# Refining a minibinder against 4a-hydroxytetrahydrobiopterin dehydratase

A phenylalanine on a β-strand marks this site on 4a-hydroxytetrahydrobiopterin dehydratase from Planctomycetota, offering both a ring to pack against and a backbone to pair with. Beside it runs a helix that is hydrophobic at one end and acidic at the other.

Target sequence: MNAPHAKDLRTKQCVPCEGGVPRYTMPQVVEQLKEFPDWQVVENGSRIYRHWVFHDFCSAFSFIGTVAELAEQEQHHPDFHLTRYRHVRIELYTHAVDGLSENDFILAAKIDAAVLNE

Starting minibinder, 78 residues: DDEEDEVDEDYYYVATAWLGNPEFIMEMIVPSSRKKEAKRYFKMMSDFFINFYNRLKGRGYKGLELSLSFEKVKKEVN

Co-folded model of the target and the binder:
Amino acid sequence: MNAPHAKDLRTKQCVPCEGGVPRYTMPQVVEQLKEFPDWQVVENGSRIYRHWVFHDFCSAFSFIGTVAELAEQEQHHPDFHLTRYRHVRIELYTHAVDGLSENDFILAAKIDAAVLNE
Amino acid sequence: DDEEDEVDEDYYYVATAWLGNPEFIMEMIVPSSRKKEAKRYFKMMSDFFINFYNRLKGRGYKGLELSLSFEKVKKEVN
């Protein structure tokens, strides 16, 4: 299966998981991650994460605020860590499927775009 | 000052905000010489976390925990 490009994913909207969403298999995750070179898969293919180092606390905090607002808009919430005043780690997963869904990659694409534009 | 290091006996401020579900952690350490900044950052963190907590609670999230801490901590001597 062809994995959608990151630019196409960031135009999509996350869907509610209560109606059932497909869980990505590891081969699908590996193929999709070709579009997300800064993200890494962890937890046996059930989570992806990315780490950033910002110039200062205010830059990191502003980015966290942007991602939190995206998560609220999409109704899909990552785990957030801001440590050492300027280190940000974001972990994505879909609880309803105990793994990754397209929603995780949609949000990853939007988060990546927010770093470049904000 | 209490001890002889390179500067005054400094305290630092530790601002911590934590939300347990989803997991959301912020931690900052600010030198005592920057007290106004420490207070400002803690207010920013607190306002953000309180607002986020209330939004999640309003959406029916269960088991939410919110912890906010601002402490003046005496610097250890080398």
């Amino acid at each position: 299966m062809n994995a959608p490009h990151a630019k196409d994913l960031r135009t999509k909207q996350c869907v509610p998981c209560e109606g059932g969403v497909p869980r990505y298999t590891m081969p699908q995750v590996v193929e999709q991650l070709k579009e997300f070179p800064d993200w890494q898969v962890v937890e046996n293919g059930s989570r992806i994460y990315r780490h950033w180092v910002f110039h200062d606390f205010c830059s990191a905090f502003s980015f966290i605020g942007t991602v939190a607002e995206l998560a609220e808009q999409e109704q899909h919430h990552p785990d957030f860590h801001l440590t050492r005043y300027r280190h940000v780690r974001i972990e994505l997963y879909t609880h309803a499927v105990d793994g990754l869904s397209e929603n995780d990659f949609i949000l990853a694409a939007k988060i990546d775009a927010a770093v470049l534009n904000e | 000052d209490d001890e002889e290091d390179e500067v005054d006996e400094d305290y630092y401020y530790v601002a911590t905000a934590w939300l347990g579900n989803p997991e959301f952690i912020m931690e900052m350490i600010v030198p005592s010489s920057r007290k106004k900044e420490a207070k400002r950052y803690f207010k920013m963190m607190s306002d953000f976390f309180i607002n986020f907590y209330n939004r999640l609670k309003g959406r029916g999230y269960k088991g939410l925990e919110l912890s906010l801490s601002f402490e003046k901590v005496k610097k250890e001597v080398n």

All structures and outcomes here are computed predictions, not measurements, and real binding may differ.

In the starting model, the binder's second strand pairs with target Phe80 and Leu82. Its first helix covers target Phe57 and Phe61, while its Arg55 and Arg59 form salt bridges with target Glu69 and Glu72. Each design mutates the parent sequence, meaning the best so far. Residues belong to the binder unless marked as the target's.

## 1. Glu23→Arg/Tyr61→Phe

Both mutations fall in loops. Glu23 makes hydrogen bonds involving backbone with target Asp79 and Phe80, but brings its negative charge near that aspartate. Tyr61 grazes target His77.

The variant is predicted to bind the target worse and is dropped. It has no reliable modelled placement, so contacts cannot explain why a seemingly sensible charge reversal, paired with the loss of a hydroxyl, does not help.

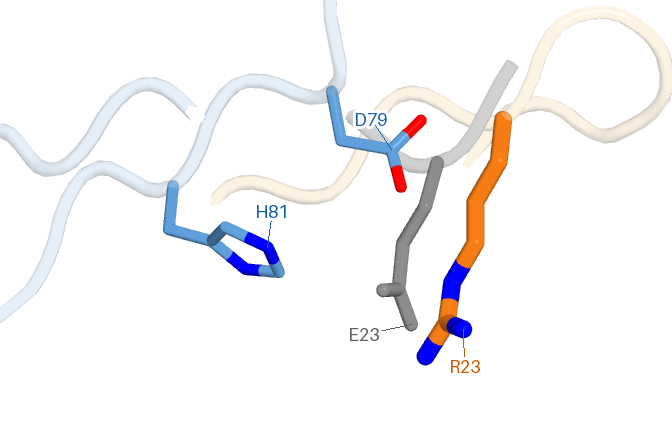
Glu23→Arg near target Asp79 and His81, with the old side chain gray, the new one orange and target residues blue. Throughout, dashed lines are the polar contacts of just the one model drawn; the discussion ignores those that don't recur across predictions.

## 2. Glu27→Asp/Ile29→Val

Both mutations shorten second-strand side chains. Glu27 pairs its backbone with target Leu82, and Ile29 has no consistent contact.

In predicted binding, this variant is no different from the parent sequence, which stays. Asp27 keeps the pairing, and Val29 only brushes target Leu82, Arg84 and Tyr85. A backbone bond probably cares little about one methylene.

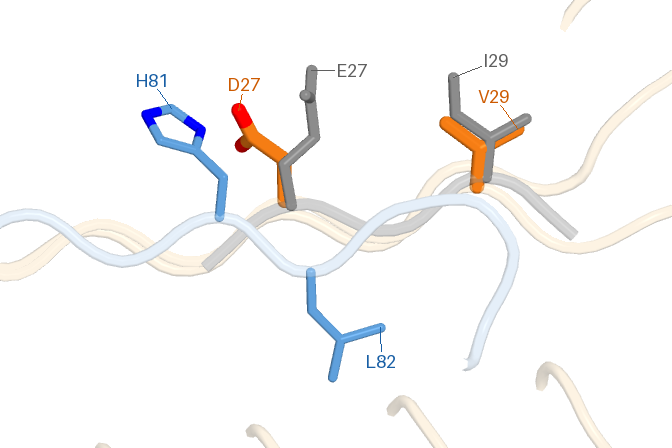
Glu27→Asp/Ile29→Val beside target His81 and Leu82, with the old binder overlaid on the new pose.

## 3. Glu23→Asp/Met45→Asp

Glu23 still lies against target Asp79, while Met45, in the helix, rests on target Phe57.

For the modelled complex, this is a strongly affinity-enhancing change, and it becomes the parent sequence. The binder shifts: Asp23 makes a backbone hydrogen bond with target Tyr93, Ile25 makes one with target Asp79, and Phe24 and Met26 move onto target His77 and Phe80, respectively. Asp45 hardly reaches the target. The reseated strand may explain the gain, but neither mutation can be credited alone.

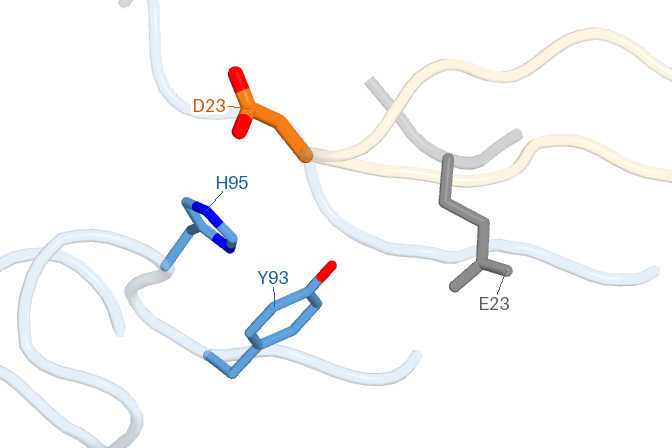
Glu23→Asp near target Tyr93 and His95, with the old binder overlaid on the new pose.

## 4. Tyr41→Arg

Tyr41, in the helix, lays its ring against target Phe57.

The variant's predicted engagement with the target fades sharply, and the mutation is discarded. No dependable pose emerges. A flexible, charged side chain is plausibly a poor substitute for a ring on this hydrophobic patch.

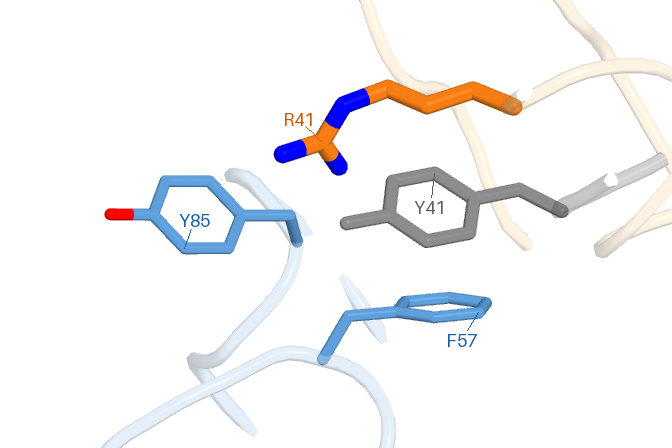
Tyr41→Arg beside target Phe57 and Tyr85.

## 5. Phe24→Arg/Glu27→Leu/Tyr41→Phe/Tyr61→Ser

Phe24 contacts target His77, and Tyr41 contacts target Phe57. Glu27 hydrogen-bonds to target His81 besides pairing with the strand, and Tyr61 now hydrogen-bonds to target Gln75 and His77.

Should the binder carry all four mutations, its affinity is expected to fall steeply, so the parent sequence stands. The model cannot place the variant with confidence. Removing two rings around target His77 may contribute, though the effects cannot be separated.

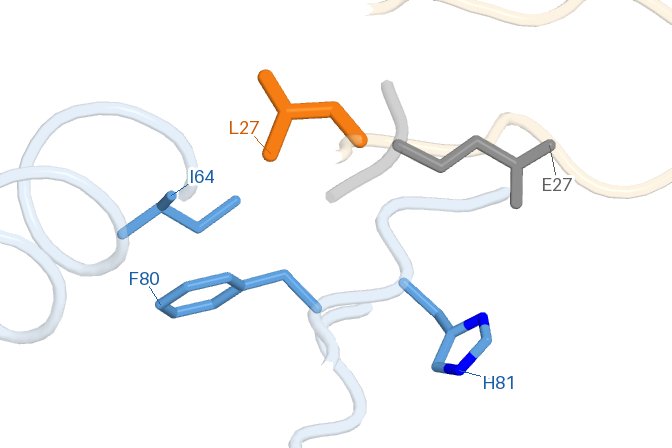
Glu27→Leu with target Ile64, Phe80 and His81.

## 6. Phe48→His

Phe48 sits between the binder and target helices, against target Phe61 and Gly65.

Binding-wise, the variant is predicted to be severely impaired and is set aside. Its pose is uncertain. Glycine leaves a hollow on a helix surface, which a large nonpolar ring probably fills better than the smaller, polar histidine.

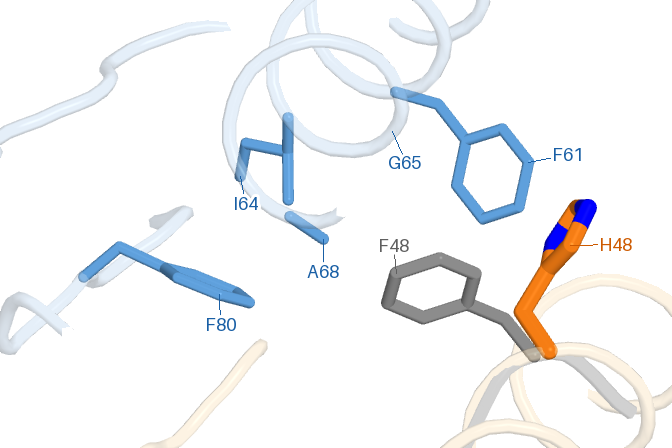
Phe48→His overlaid on the earlier pose, among target Phe61, Ile64, Gly65, Ala68 and Phe80.

## 7. Phe52→Tyr

One helical turn along, Phe52 lies against target Ala68 and Glu72.

The variant is predicted to bind the target better and is carried forward. Tyr52 keeps that packing and adds hydrogen bonds to target His77 and the backbone of target Ala68. Only a hydroxyl has been added, so the gain likely comes from reaching polar partners at the edge of the hydrophobic patch.

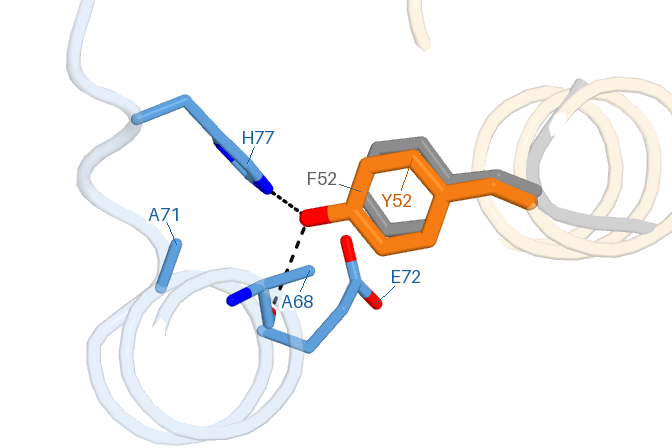
Phe52→Tyr among target Ala68, Ala71, Glu72 and His77.

## 8. Gly20→Lys/Asp23→Glu/Ile29→Val

Gly20, in the first strand, has no lasting target contact. Asp23 now leans on target His95, and Ile29 pairs its backbone with target Leu82.

This variant is computed to be a stronger binder than the parent sequence and replaces it. Lys20 finds no steady partner, Glu23 stays on target His95, and Val29 extends the pairing to target Arg84. Elsewhere, Phe48 trades target Gly65 for target Phe80, and Tyr52 loses its bond to target Ala68. Longer pairing may help, although Val29 was also part of the neutral design 2.

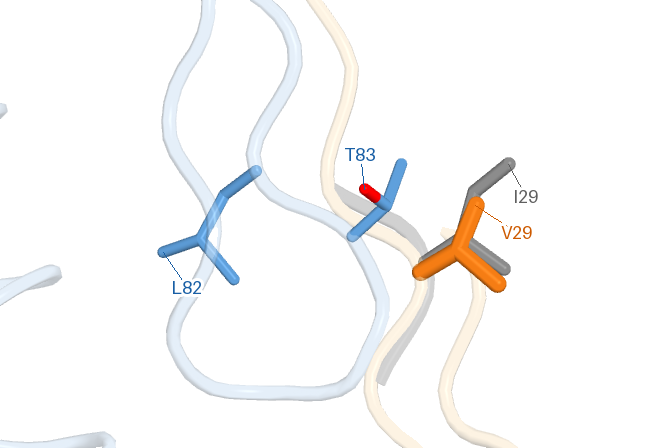
Ile29→Val beside target Leu82 and Thr83.

## 9. Asp45→Ala

Asp45 only skims target Phe57 and Phe61.

In the modelled complex, the mutation is affinity-neutral, and it is not kept. Ala45 just reaches target Phe61. The carboxylate therefore seems dispensable here, even though it arrived with a large predicted gain.

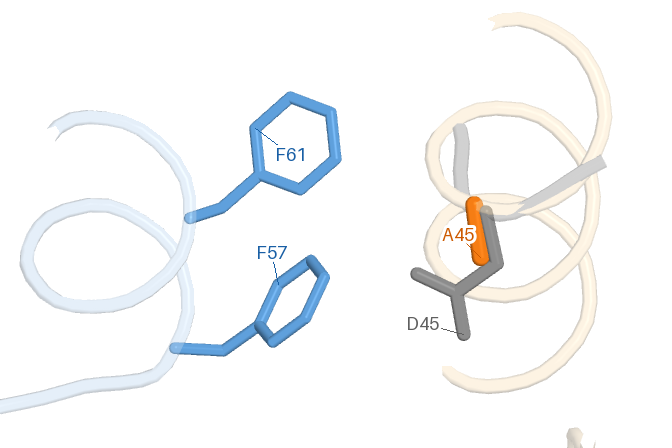
Asp45→Ala near target Phe57 and Phe61.

## 10. Phe24→Trp/Ile25→Val/Glu27→Asp/Asp45→Met

Phe24 touches target His77, Ile25 and Glu27 hydrogen-bond along target Asp79 to Leu82, and Asp45 remains marginal.

The variant's predicted engagement with the target intensifies, making it the new parent sequence. The larger Trp24 spans target His77 and Phe80, and the restored Met45 meets target Phe57. Val25 and Asp27 preserve their predecessors' contacts. Phe48 returns to target Gly65, and Tyr52 regains its bond to target Ala68. Added hydrophobic coverage is a possible cause, but no single mutation is isolated.

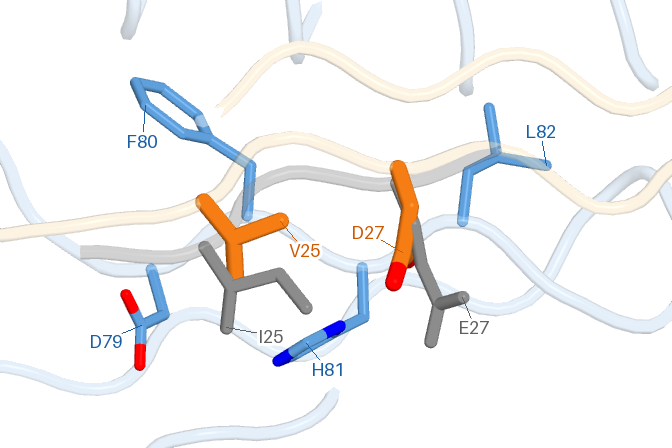
Ile25→Val/Glu27→Asp along target Asp79, Phe80, His81 and Leu82.

## 11. Tyr61→Arg

From its loop, Tyr61 hydrogen-bonds to target Glu72 and Gln75 and rests against target His77.

Should the binder carry Arg61, its affinity is expected to hold steady, so Tyr61 stays. The arginine merely grazes target Gln75 and His77, and Tyr52 loses its bond to target Ala68. These lost contacts apparently contribute little, perhaps because water competes for hydrogen bonds at the rim.

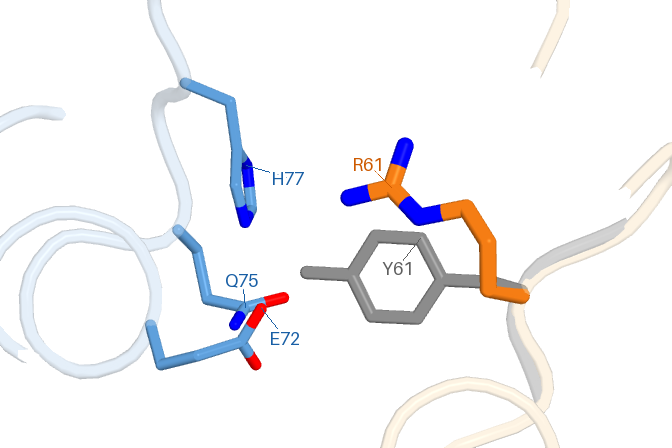
Tyr61→Arg near target Glu72, Gln75 and His77.

## 12. Asp27→Glu/Phe49→His

Asp27 pairs with target Phe80 and Leu82 and hydrogen-bonds to target His81. Phe49, in the helix, has no regular contact with the target.

Binding-wise, the variant is heavily impaired in the prediction and is dropped. Glu27 retains only glancing contacts, Val25 loses its bond to target Asp79, and His49 stays off the interface. Since earlier parent sequences tolerate Glu27, suspicion falls on His49, which may disturb the binder's own packing.

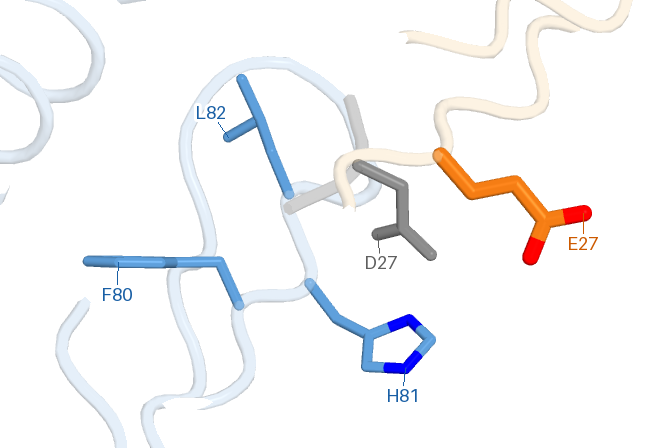
Asp27→Glu beside target Phe80, His81 and Leu82.

## 13. Trp24→Phe/Val29→Ile

Both mutations restore starting residues. Trp24 covers target His77 and Phe80, and Val29 pairs with target Leu82 and Arg84.

The variant is predicted to bind the target about equally, leaving the parent sequence in place. Phe24 gives up target Phe80 and Ile29 gives up target Arg84, while Arg59 and Tyr61 gain packing against target Gln75. These shifts may offset each other, or the lost contacts may matter less than designs 8 and 10 suggest.

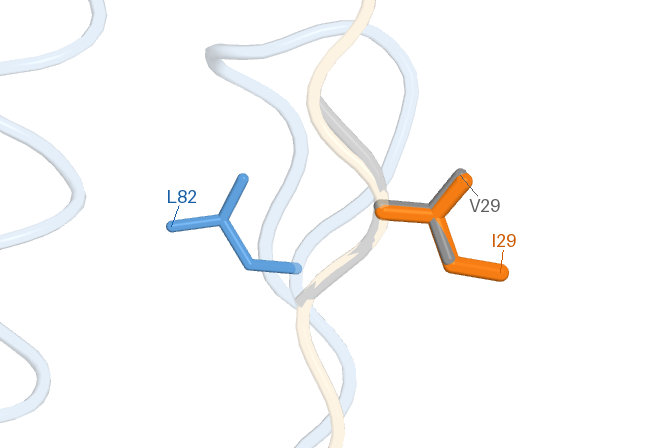
Val29→Ile beside target Leu82.

## 14. Trp24→Leu/Met26→Phe/Val29→Trp

Trp24 and Met26 share target Phe80, also touching target His77 and Ile64, respectively. Val29 closes the strand pairing at target Leu82 and Arg84.

This variant is modelled as a far weaker binder than the parent sequence and is discarded. The pose moves: Leu24 keeps only target Phe80, Phe26 lands on target Phe57 and Leu82, and Trp29 disengages. Glu23 returns to the like charge of target Asp79. The bulkier residues may keep the strand from seating as before.

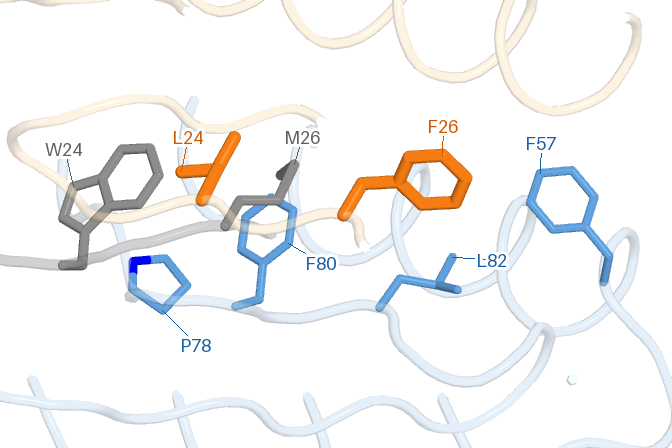
Trp24→Leu/Met26→Phe among target Phe57, Pro78, Phe80 and Leu82, with the old binder overlaid on the new pose.

## 15. Glu23→Arg/Trp24→Val/Tyr52→Phe/Leu56→Ile

Glu23 contacts target Tyr93 and His95, and Trp24 covers target His77 and Phe80. In the helix, Tyr52 hydrogen-bonds to target Ala68 and His77, while Leu56 brushes target Glu72 and His77.

For the modelled complex, this is a strongly affinity-reducing change, and it is not adopted. Arg23 does form a salt bridge with target Asp79, but Val25 loses its hold on that residue and Phe52 lacks both hydrogen bonds. One new charge pair apparently cannot repay those losses and the smaller side chain at position 24.

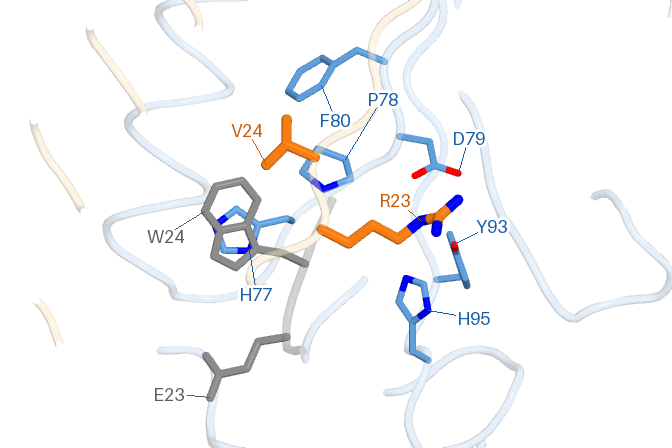
Glu23→Arg/Trp24→Val near target His77, Asp79, Phe80, Tyr93 and His95, with the old binder overlaid on the new pose.

## 16. Phe48→Arg/Leu56→Phe/Arg59→Phe

Along the helix, Phe48 covers target Phe61 and Gly65, Leu56 makes only light contacts, and Arg59 forms a salt bridge with target Glu72.

The variant's predicted engagement with the target fades, so the parent sequence remains. Arg48 touches target Phe61 and hydrogen-bonds to its backbone but leaves target Gly65. Both new phenylalanines merely skim target Glu72. Putting charge on the hydrophobic patch while removing it opposite the acidic one probably mismatches both surfaces.

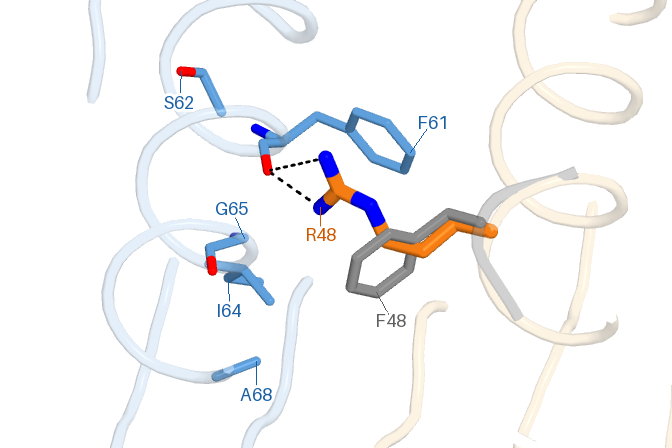
Phe48→Arg among target Phe61, Ser62, Ile64, Gly65 and Ala68.

## The resulting binder

Design 10 is the best overall, with a confidently modelled interface and far better predicted binding than the start. Its net mutations are Gly20→Lys/Phe24→Trp/Ile25→Val/Glu27→Asp/Ile29→Val/Phe52→Tyr, since positions 23 and 45 have returned to their original residues.

Final sequence: DDEEDEVDEDYYYVATAWLKNPEWVMDMVVPSSRKKEAKRYFKMMSDFFINYYNRLKGRGYKGLELSLSFEKVKKEVN

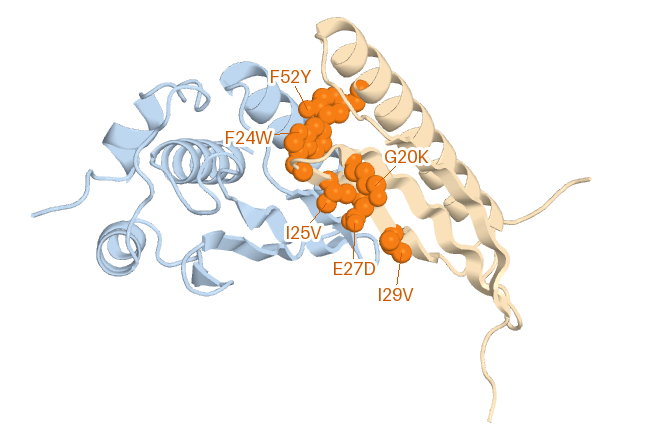
The final complex, with the target pale blue, the binder pale orange and side chains that differ from the start as orange spheres.

## What this target wants

The predictions favor a binder strand whose positions 25, 27 and 29 pair with the target backbone from Phe80 to Arg84. Modest side chains suit them: valine or isoleucine at 25 and 29, and an acidic residue at 27 beside target His81. Alongside, they favor tryptophan or phenylalanine at 24 against target His77, with methionines retained at 26 and 28 on the hydrophobic surface.

On the helix, they favor aromatic rings at 41 and 48 over target Phe57, Phe61 and Gly65, and tyrosine at 52, the only predicted gain traced to a single mutation. Arg55 and Arg59 complement target Glu69 and Glu72, while positions 45 and 61 appear more tolerant.

The predictions argue against arginine at 41 and polar or charged residues at 48. With less certainty, because these mutations come in combinations, they also disfavor arginine at 23, large rings at 26 and 29, histidine in place of Phe49, and giving up the salt bridge at 59.